Swapping residues in a minibinder for a Brassica protein

The starting design is a 79-residue minibinder that lays a long loop and its second helix across a mostly helical target surface. The target is a reverse transcriptase zinc-binding domain-containing protein from Brassica, or possibly one domain of it. All structures and outcomes here come from computation, not from experiment.

Starting design: MTSEERLEELAEELLRVIRAAGGEVEPLEVDYDDDGLPDPEFDFSPLLDDDDAFLEAHRIITEMLDVFFEVQAERRRRQ

Target: MDIPTCLLCNLTGESRDHLYFDCSYSFDLWTLVASRCRIRLQRTWGITIAQMEMLSIQKPYRLLTLLSWQATMYWLWKERNDRHRSNTFRSVDSIFSQLDRQIRNKIQSFWRSNPTLASKMMQSWTDTTGTSPSS

Predicted complex (target, then binder):
């Protein structure tokens, strides 16, 4: 009995590890998120867990990374479920747009209680390294 | 134990982890006749100050996903 084909990539069988790491759709999404968090992209669950447990960076950046990791897993599962239940298909870029909005909203929720934390998280999430020089 | 029973155990453990960190969450409903994952839209804000709790919640969620795939595969075989 064959296992069901992954609804995101349509190439291989479903599994937790495939859905989150081996699938080309999922890898593309995680690549975008990892770039925003400035972390090295990992390819397996075990290595990812070890990376998150060993984060030795300042609290705002650690919290941003952990929050973004959870959001990525949520949006991948949501897209898979939406494809299963309906004939709707969103691109990686469309999903990332939703994830980006969710992360920004969550960071803003900290503004009143810890504005320094919120400011550092937002700066890290939105910062660009290719900022054009003035004049 | 059955895959369904294991899934329910994991859901209860997730509630305990979130509540111990100060979060409010309702019990997760599982619909075994639906191929969709139970909605994981928990408020993880209380977990942001407790790295061990946050990572444990992630481990539980991902194991629940794997068990859910197994439950769905078993149910399809019965069909």
């Amino acid at each position: 009995m064959d296992i069901p084909t992954c609804l995101l990539c349509n190439l291989t069988g479903e599994s937790r590890d495939h859905l989150y790491f081996d699938c080309s759709y999922s890898f593309d999404l995680w690549t975008l998120v990892a770039s925003r968090c400035r972390i090295r992209l990992q390819r397996t669950w075990g290595i990812t867990i070890a990376q998150m447990e060993m984060l030795s960076i300042q609290k705002p950046y650690r919290l941003l990374t952990l929050l973004s990791w959870q959001a990525t897993m949520y949006w991948l599962w949501k897209e898979r479920n939406d494809r299963h239940r309906s004939n709707t298909f969103r691109s990686v870029d469309s999903i990332f747009s939703q994830l980006d909005r969710q992360i920004r909203n969550k960071i803003q929720s900290f503004w009143r209680s810890n504005p320094t934390l919120a400011s550092k998280m937002m700066q890290s999430w939105t910062d660009t390294t290719g900022t054009s020089p003035s004049s | 134990m059955t895959s369904e029973e294991r899934l329910e155990e994991l859901a209860e453990e997730l509630l305990r982890v979130i509540r111990a960190a100060g979060g409010e969450v309702e019990p997760l409903e599982v619909d075994y006749d639906d191929d969709g994952l139970p909605d994981p839209e928990f408020d993880f804000s209380p977990l942001l100050d407790d790295d061990d709790a946050f990572l444990e919640a992630h481990r539980i969620i991902t194991e629940m996903l794997d068990v859910f795939f197994e439950v769905q595969a078993e149910r399809r075989r019965r069909q």

The binder's loop runs past target Arg85, Trp77, Tyr74 and Lys106, while its second helix stretches from target Arg62, past Trp69 and Gln70, to Pro4. Below, residues belong to the binder unless introduced as the target's. Each mutant is built on and compared with the baseline, the best design so far.

1. This mutant has alanine in place of Asp35, methionine in place of Leu37, serine in place of Phe44 and tryptophan in place of Phe54. Originally, the first two meet target Trp77, Arg80 and Asn81, and both phenylalanines touch target Gln70. Does the binder attach better? Result: No, it is predicted to attach less well. No reliable pose emerges, so the cause is unclear.

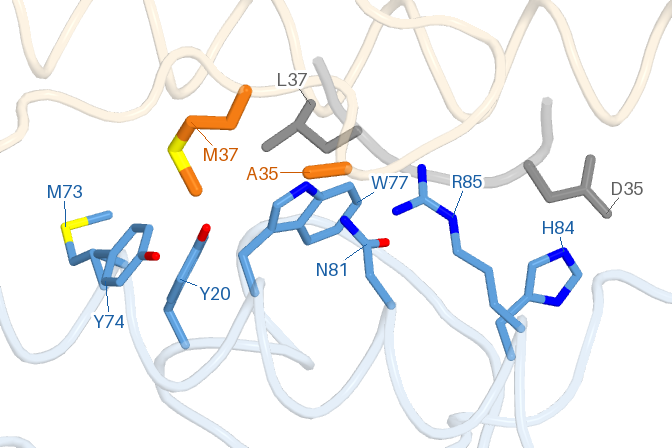
Methionine in place of Leu37 and alanine in place of Asp35, overlaid on the earlier pose near target Trp77 and Asn81, with old side chains gray, new ones orange and target residues blue. Only one of the repeated predictions is pictured each time, with dashes for its possible hydrogen bonds; the text follows the consensus of the predictions, so the two can differ.

2. Take lysine in place of Pro40 (against target Tyr74), aspartate in place of Leu48 (against target Leu63 and Phe110), phenylalanine in place of His58 (hydrogen-bonded to target Gln70) and methionine in place of Phe68 (no lasting contact). If built, would this beat the baseline? Result: Probably not; predicted binding is about even. In a shifted pose, Phe58 reaches target Met52 and Leu66, Asp48 hydrogen-bonds to target Lys59 and Ser113, and Met68 meets target Trp77. Lost hydrogen bonds to target Gln70, Asn81 and Lys106 may offset these gains.

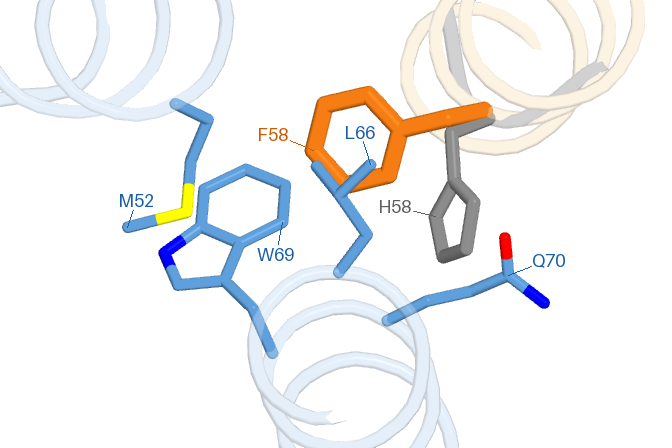
Phenylalanine in place of His58 near target Met52, Leu66, Trp69 and Gln70, with the old binder overlaid on the new pose.

3. Asp34 forms a salt bridge with target Arg85, Glu41 hydrogen-bonds to target Tyr74, and Leu65 rests on target Tyr20 and Trp77. Is a mutant with glutamate in place of Asp34, arginine in place of Glu41 and alanine in place of Leu65 worth pursuing? Result: No, predicted binding is worse. The pose is uncertain, but alanine may be too small to cover those aromatic rings.

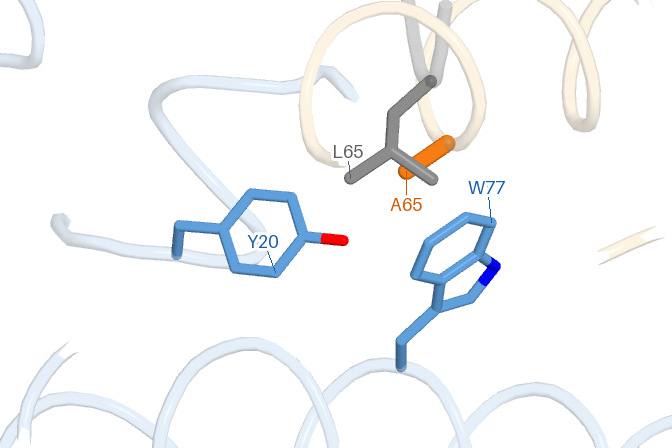
Alanine in place of Leu65, beside target Tyr20 and Trp77.

4. Asp35's backbone bonds to target Arg80, Gly36 grazes the same region, and Leu48 touches target Leu63 and Phe110. How would alanine in place of Asp35, isoleucine in place of Gly36 and valine in place of Leu48 change engagement? Result: Modelled engagement is essentially unchanged. Val48 keeps both partners, and Ile36 settles against target Asn81 and Arg85, perhaps compensating for the bond lost at position 35.

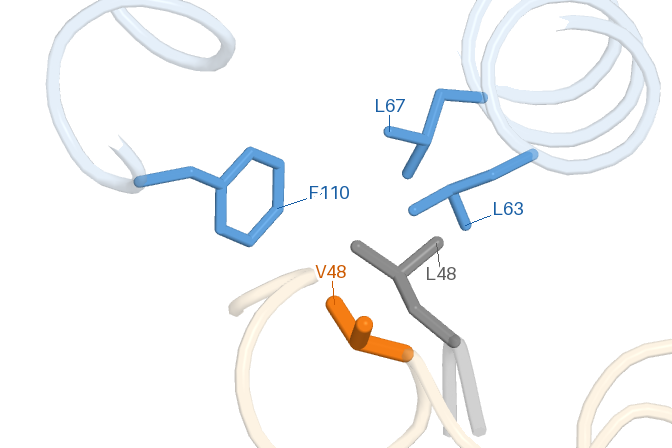
Valine in place of Leu48, beside target Leu63, Leu67 and Phe110.

5. Consider proline in place of Asp51 (salt-bridged to target Arg62), glutamate in place of Leu55 (against target Met52, Glu53 and Trp69) and leucine in place of Phe69 (against target Glu14, Ser15, Arg16 and Leu19). Is binding affected? Result: It seems so: predicted binding weakens greatly. There is no dependable pose, but removing a salt bridge and putting a negative charge near target Glu53 could both hurt.

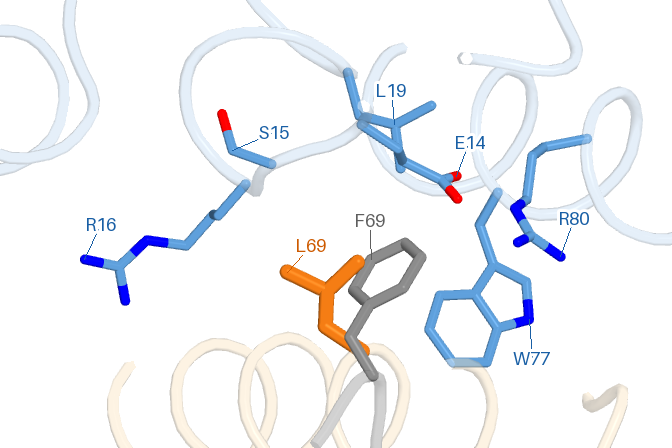
Leucine in place of Phe69, near target Glu14, Ser15, Arg16 and Leu19.

6. Here asparagine is in place of Asp35 (bonded to target Arg80), tryptophan in place of both Asp49 (grazing target Lys59) and Phe69 (on the target's Arg16 patch), and leucine in place of Arg77 (no stable contact). Does the binder attach better? Result: No, it is expected to attach less well. Tryptophan may be too bulky at position 69, though no trustworthy pose confirms this.

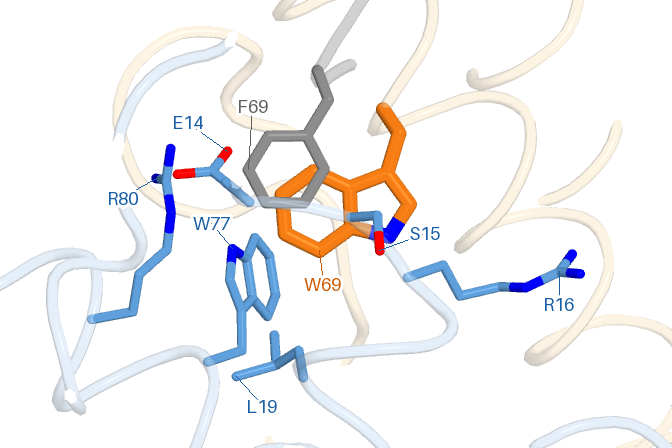
Tryptophan in place of Phe69, near target Arg16, Leu19 and Trp77.

7. Asp34, Glu41, Phe44 and Phe69 contact target Arg85, Tyr74, Gln70 and the Arg16 patch, respectively. Would tyrosine in place of Asp34, aspartate in place of Glu41, methionine in place of Phe44 and serine in place of Phe69 beat the baseline? Result: Probably not; predicted binding falls short. The pose is unresolved, but losing a salt bridge and both phenyl rings is a plausible cause.

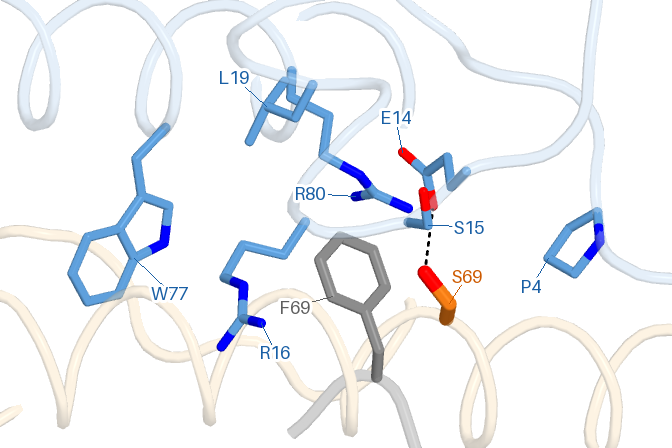
Serine in place of Phe69, near target Glu14, Ser15, Arg16 and Leu19.

8. Phe44 leans on target Gln70, Asp51 pairs with target Arg62, and Ile61 has no regular partner. Is a mutant with lysine in place of Phe44, serine in place of Asp51 and valine in place of Ile61 worth pursuing? Result: No, computed binding is far worse. No clear pose forms. As in mutant 5, a large drop accompanies the loss of Asp51, suggesting that its salt bridge matters.

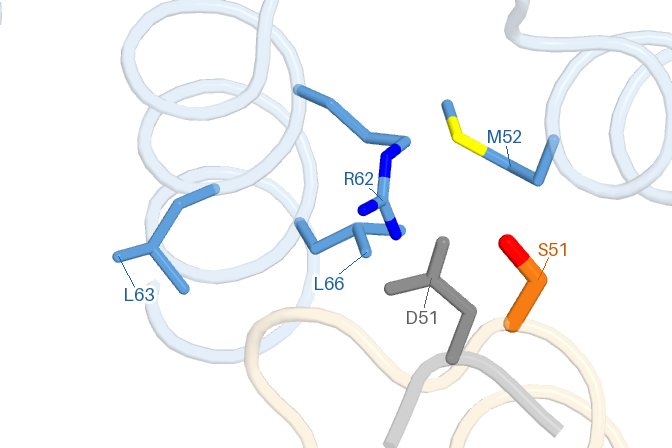
Serine in place of Asp51, near target Arg62, Leu63 and Leu66.

9. Take glutamate in place of Asp35 (bonded to target Arg80), tyrosine in place of Phe54 (on target Leu66 and Gln70), alanine in place of Asp66 (on target Arg16) and leucine in place of Arg76 (on target Pro4). How would engagement change? Result: Predicted engagement weakens. The new contacts are uncertain; tyrosine's hydroxyl may suit the leucine surface poorly, or target Arg16 may lose a useful acidic neighbor.

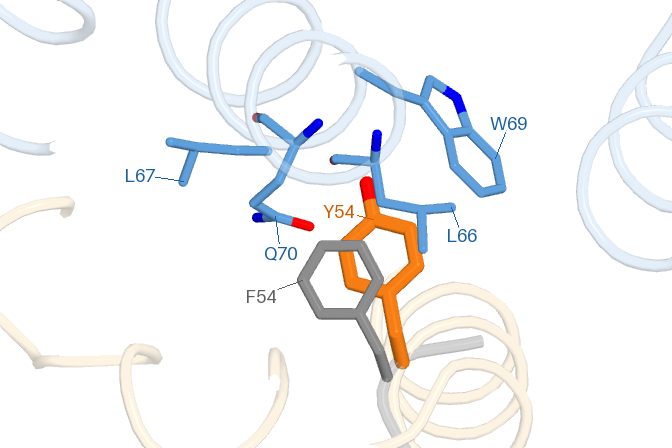
Tyrosine in place of Phe54, overlaid on the earlier pose near target Leu66, Leu67 and Gln70.

10. Glu41 bonds to target Tyr74, Leu48 touches target Leu63 and Phe110, and Phe69 covers the target's Arg16 patch. Do arginine in place of Glu41, histidine in place of Leu48 and methionine in place of Phe69 affect binding? Result: Apparently so: modelled binding weakens sharply. Without a credible pose, contacts cannot explain the drop.

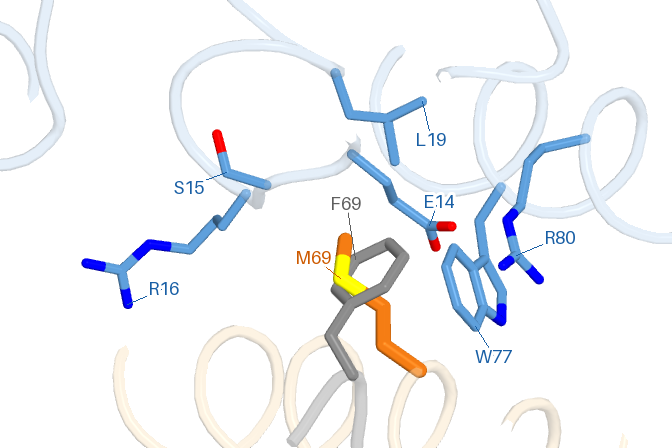
Methionine in place of Phe69, near target Glu14, Arg16 and Leu19.

11. Consider glutamine in place of Leu48, threonine in place of His58, tyrosine in place of Phe69 and methionine in place of Arg76. The old residues' partners include target Phe110, Gln70, Arg16 and Pro4, respectively. Does the binder attach better? Result: No, it is predicted to attach about as before. All those contacts survive, including the hydrogen bond to target Gln70. Tyrosine probably passes at position 69 because it closely resembles phenylalanine.

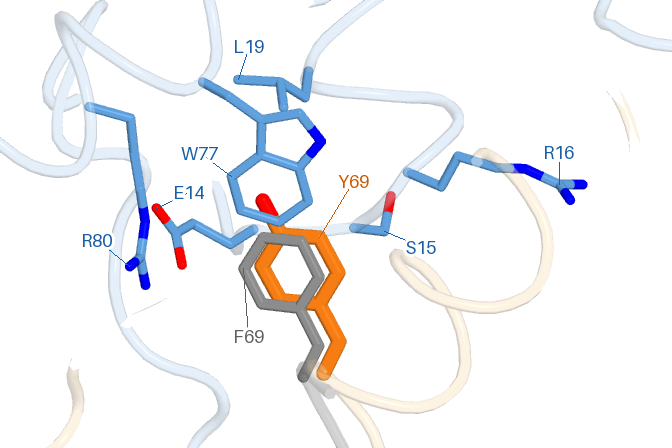
Tyrosine in place of Phe69, near target Glu14, Ser15, Arg16 and Trp77.

12. The baseline is still the starting design, where His58 touches target Trp69 and Gln70, Leu65 touches target Tyr20 and Trp77, and binder Asp52 and Glu70 lack lasting contacts. Would glutamate in place of Asp52, phenylalanine in place of Leu65 and asparagine in place of both His58 and Glu70 beat it? Result: Most likely, yes; predicted binding is far better, and all four swaps enter the baseline. The pose shifts, and Phe65 nestles against target Met73, Tyr74 and Trp77. Asn58 keeps the hydrogen bond to target Gln70, while binder Asp43 and Ser45 release target Lys106. The larger, flat side chain plausibly fills the aromatic patch better, consistent with alanine's showing in mutant 3, though neither swap is tested alone.

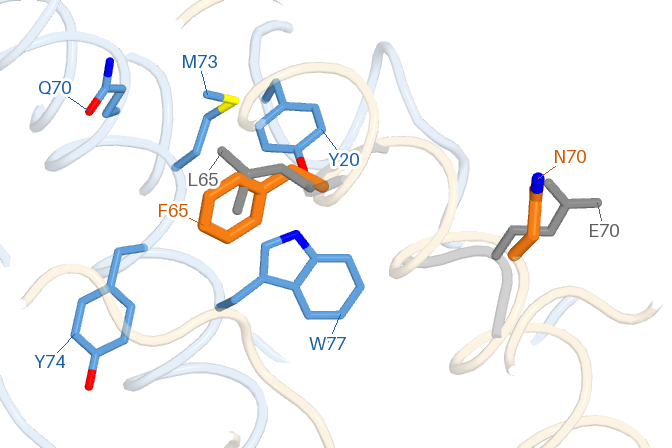
Phenylalanine in place of Leu65 and asparagine in place of Glu70, with target Tyr20, Met73, Tyr74 and Trp77 and the old binder overlaid on the new pose.

13. Ser45 now hydrogen-bonds to the backbone of target Ser109, Pro38 brushes target Tyr74, and Glu29 has no stable partner. Is a mutant with arginine in place of Glu29, glutamate in place of Pro38 and isoleucine in place of Ser45 worth pursuing? Result: Yes, predicted binding is better, and all three swaps carry forward. The pose moves again. Ile45 lies against target Gln70 and Tyr74, its backbone bonding to target Lys106, and Asp39 gains a salt bridge with target Lys78. Added nonpolar bulk and a loop freed from proline may both contribute.

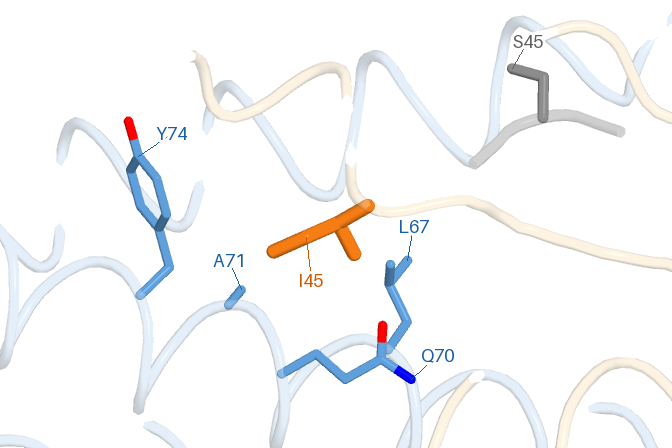
Isoleucine in place of Ser45 near target Gln70 and Tyr74, with the old binder overlaid on the new pose.

14. Thr62 sits against target Trp45, Ile49 and Trp69, whereas Val17 and Pro27 make no consistent contact. How would alanine in place of Val17, arginine in place of Pro27 and serine in place of Thr62 change engagement? Result: Computed engagement weakens greatly. In an altered pose, Ser62 keeps target Trp45 and bonds to target Arg16 but leaves the other two partners, and Asp39 loses its salt bridges. Threonine's methyl group may matter, or the other swaps may disturb the binder's fold.

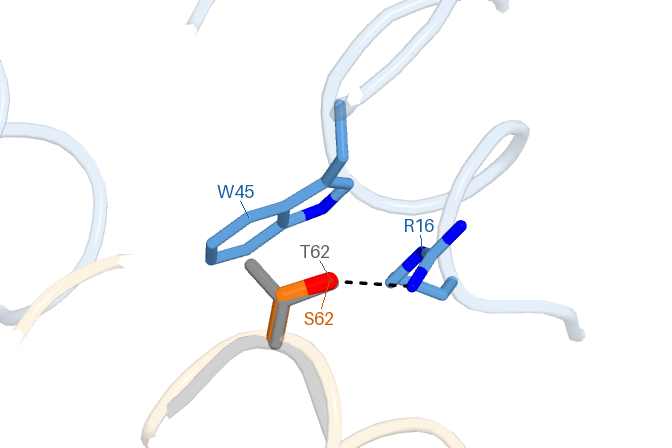
Serine in place of Thr62 near target Arg16 and Trp45, with the old binder overlaid on the new pose.

15. Take tyrosine in place of Phe42 (among target Ala71, Tyr74, Gln102 and Lys106), alanine in place of Asp43 (grazing target Lys106), and leucine in place of both Phe54 (on target Leu63, Leu66 and Leu67) and Phe68 (on target Trp77). Is binding affected? Result: It seems so: predicted binding is much weaker. Both new leucines keep their partners, but Tyr42 only skims target Tyr74, and Pro40 loses its hold. The site at position 42 may have no room for a hydroxyl.

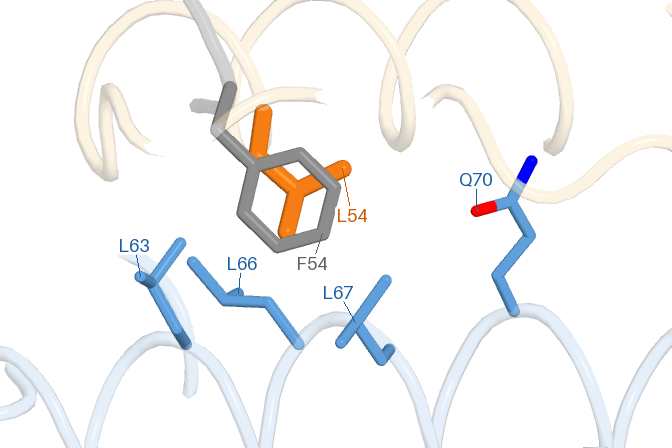
Leucine in place of Phe54, beside target Leu63, Leu66 and Leu67.

16. Consider threonine in place of Glu41 (brushing target Tyr74), glutamine in place of Leu47 (among target Leu67, Lys106, Phe110 and Met121), lysine in place of Leu55 (on target Glu53 and Leu66) and glutamate in place of Asp66 (salt-bridged to target Arg16). Does the binder attach better? Result: No, it is predicted to attach far less well. Glu66 keeps the bridge and Lys55 retains only target Leu66. Gln47 makes no lasting contact, probably because a polar amide suits that largely hydrophobic pocket poorly.

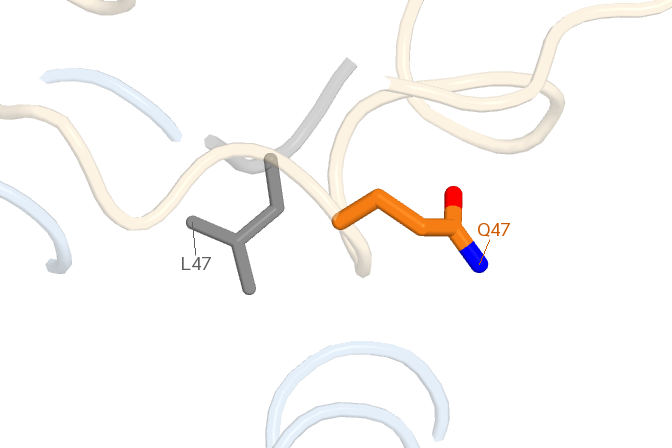
Glutamine in place of Leu47, with the old binder overlaid on the new pose and no target residue near enough to draw.

The best design overall is mutant 13, which includes the swaps of mutant 12 and is predicted to bind far better than the starting design.

Final design: MTSEERLEELAEELLRVIRAAGGEVEPLRVDYDDDGLEDPEFDFIPLLDDDEAFLEANRIITEMFDVFFNVQAERRRRQ

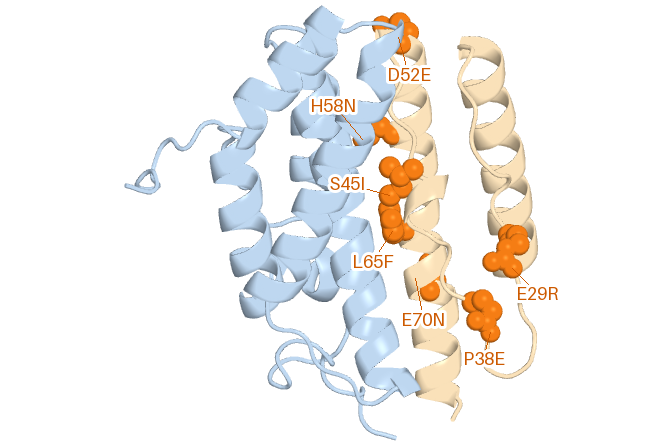
The final complex, with the target pale blue, the binder pale orange and side chains that differ from the start as orange spheres.

Because swaps always come in groups, what this target wants at each position is an inference. Along the helix, the predictions favor phenylalanine at 65 against target Tyr20, Met73, Tyr74 and Trp77, phenylalanine at 54 on the target's leucines, and phenylalanine or tyrosine at 69. Leu55 and Thr62 appear worth keeping. In the loop, they favor nonpolar side chains: Phe42, Phe44 and Ile45 around target Tyr74, and Leu47 beside target Phe110. Acidic residues complete the interface, with Asp51 facing target Arg62, Asp66 facing target Arg16, and Asp39 facing target Lys78 and Arg85. Positions 48 and 58 seem more tolerant, at least in the starting pose.

The predictions argue against removing the charge at 51, adding one at 55, shrinking 62 or 65, putting polar groups at 42 or 47, and using either tryptophan or a nonaromatic side chain at 69.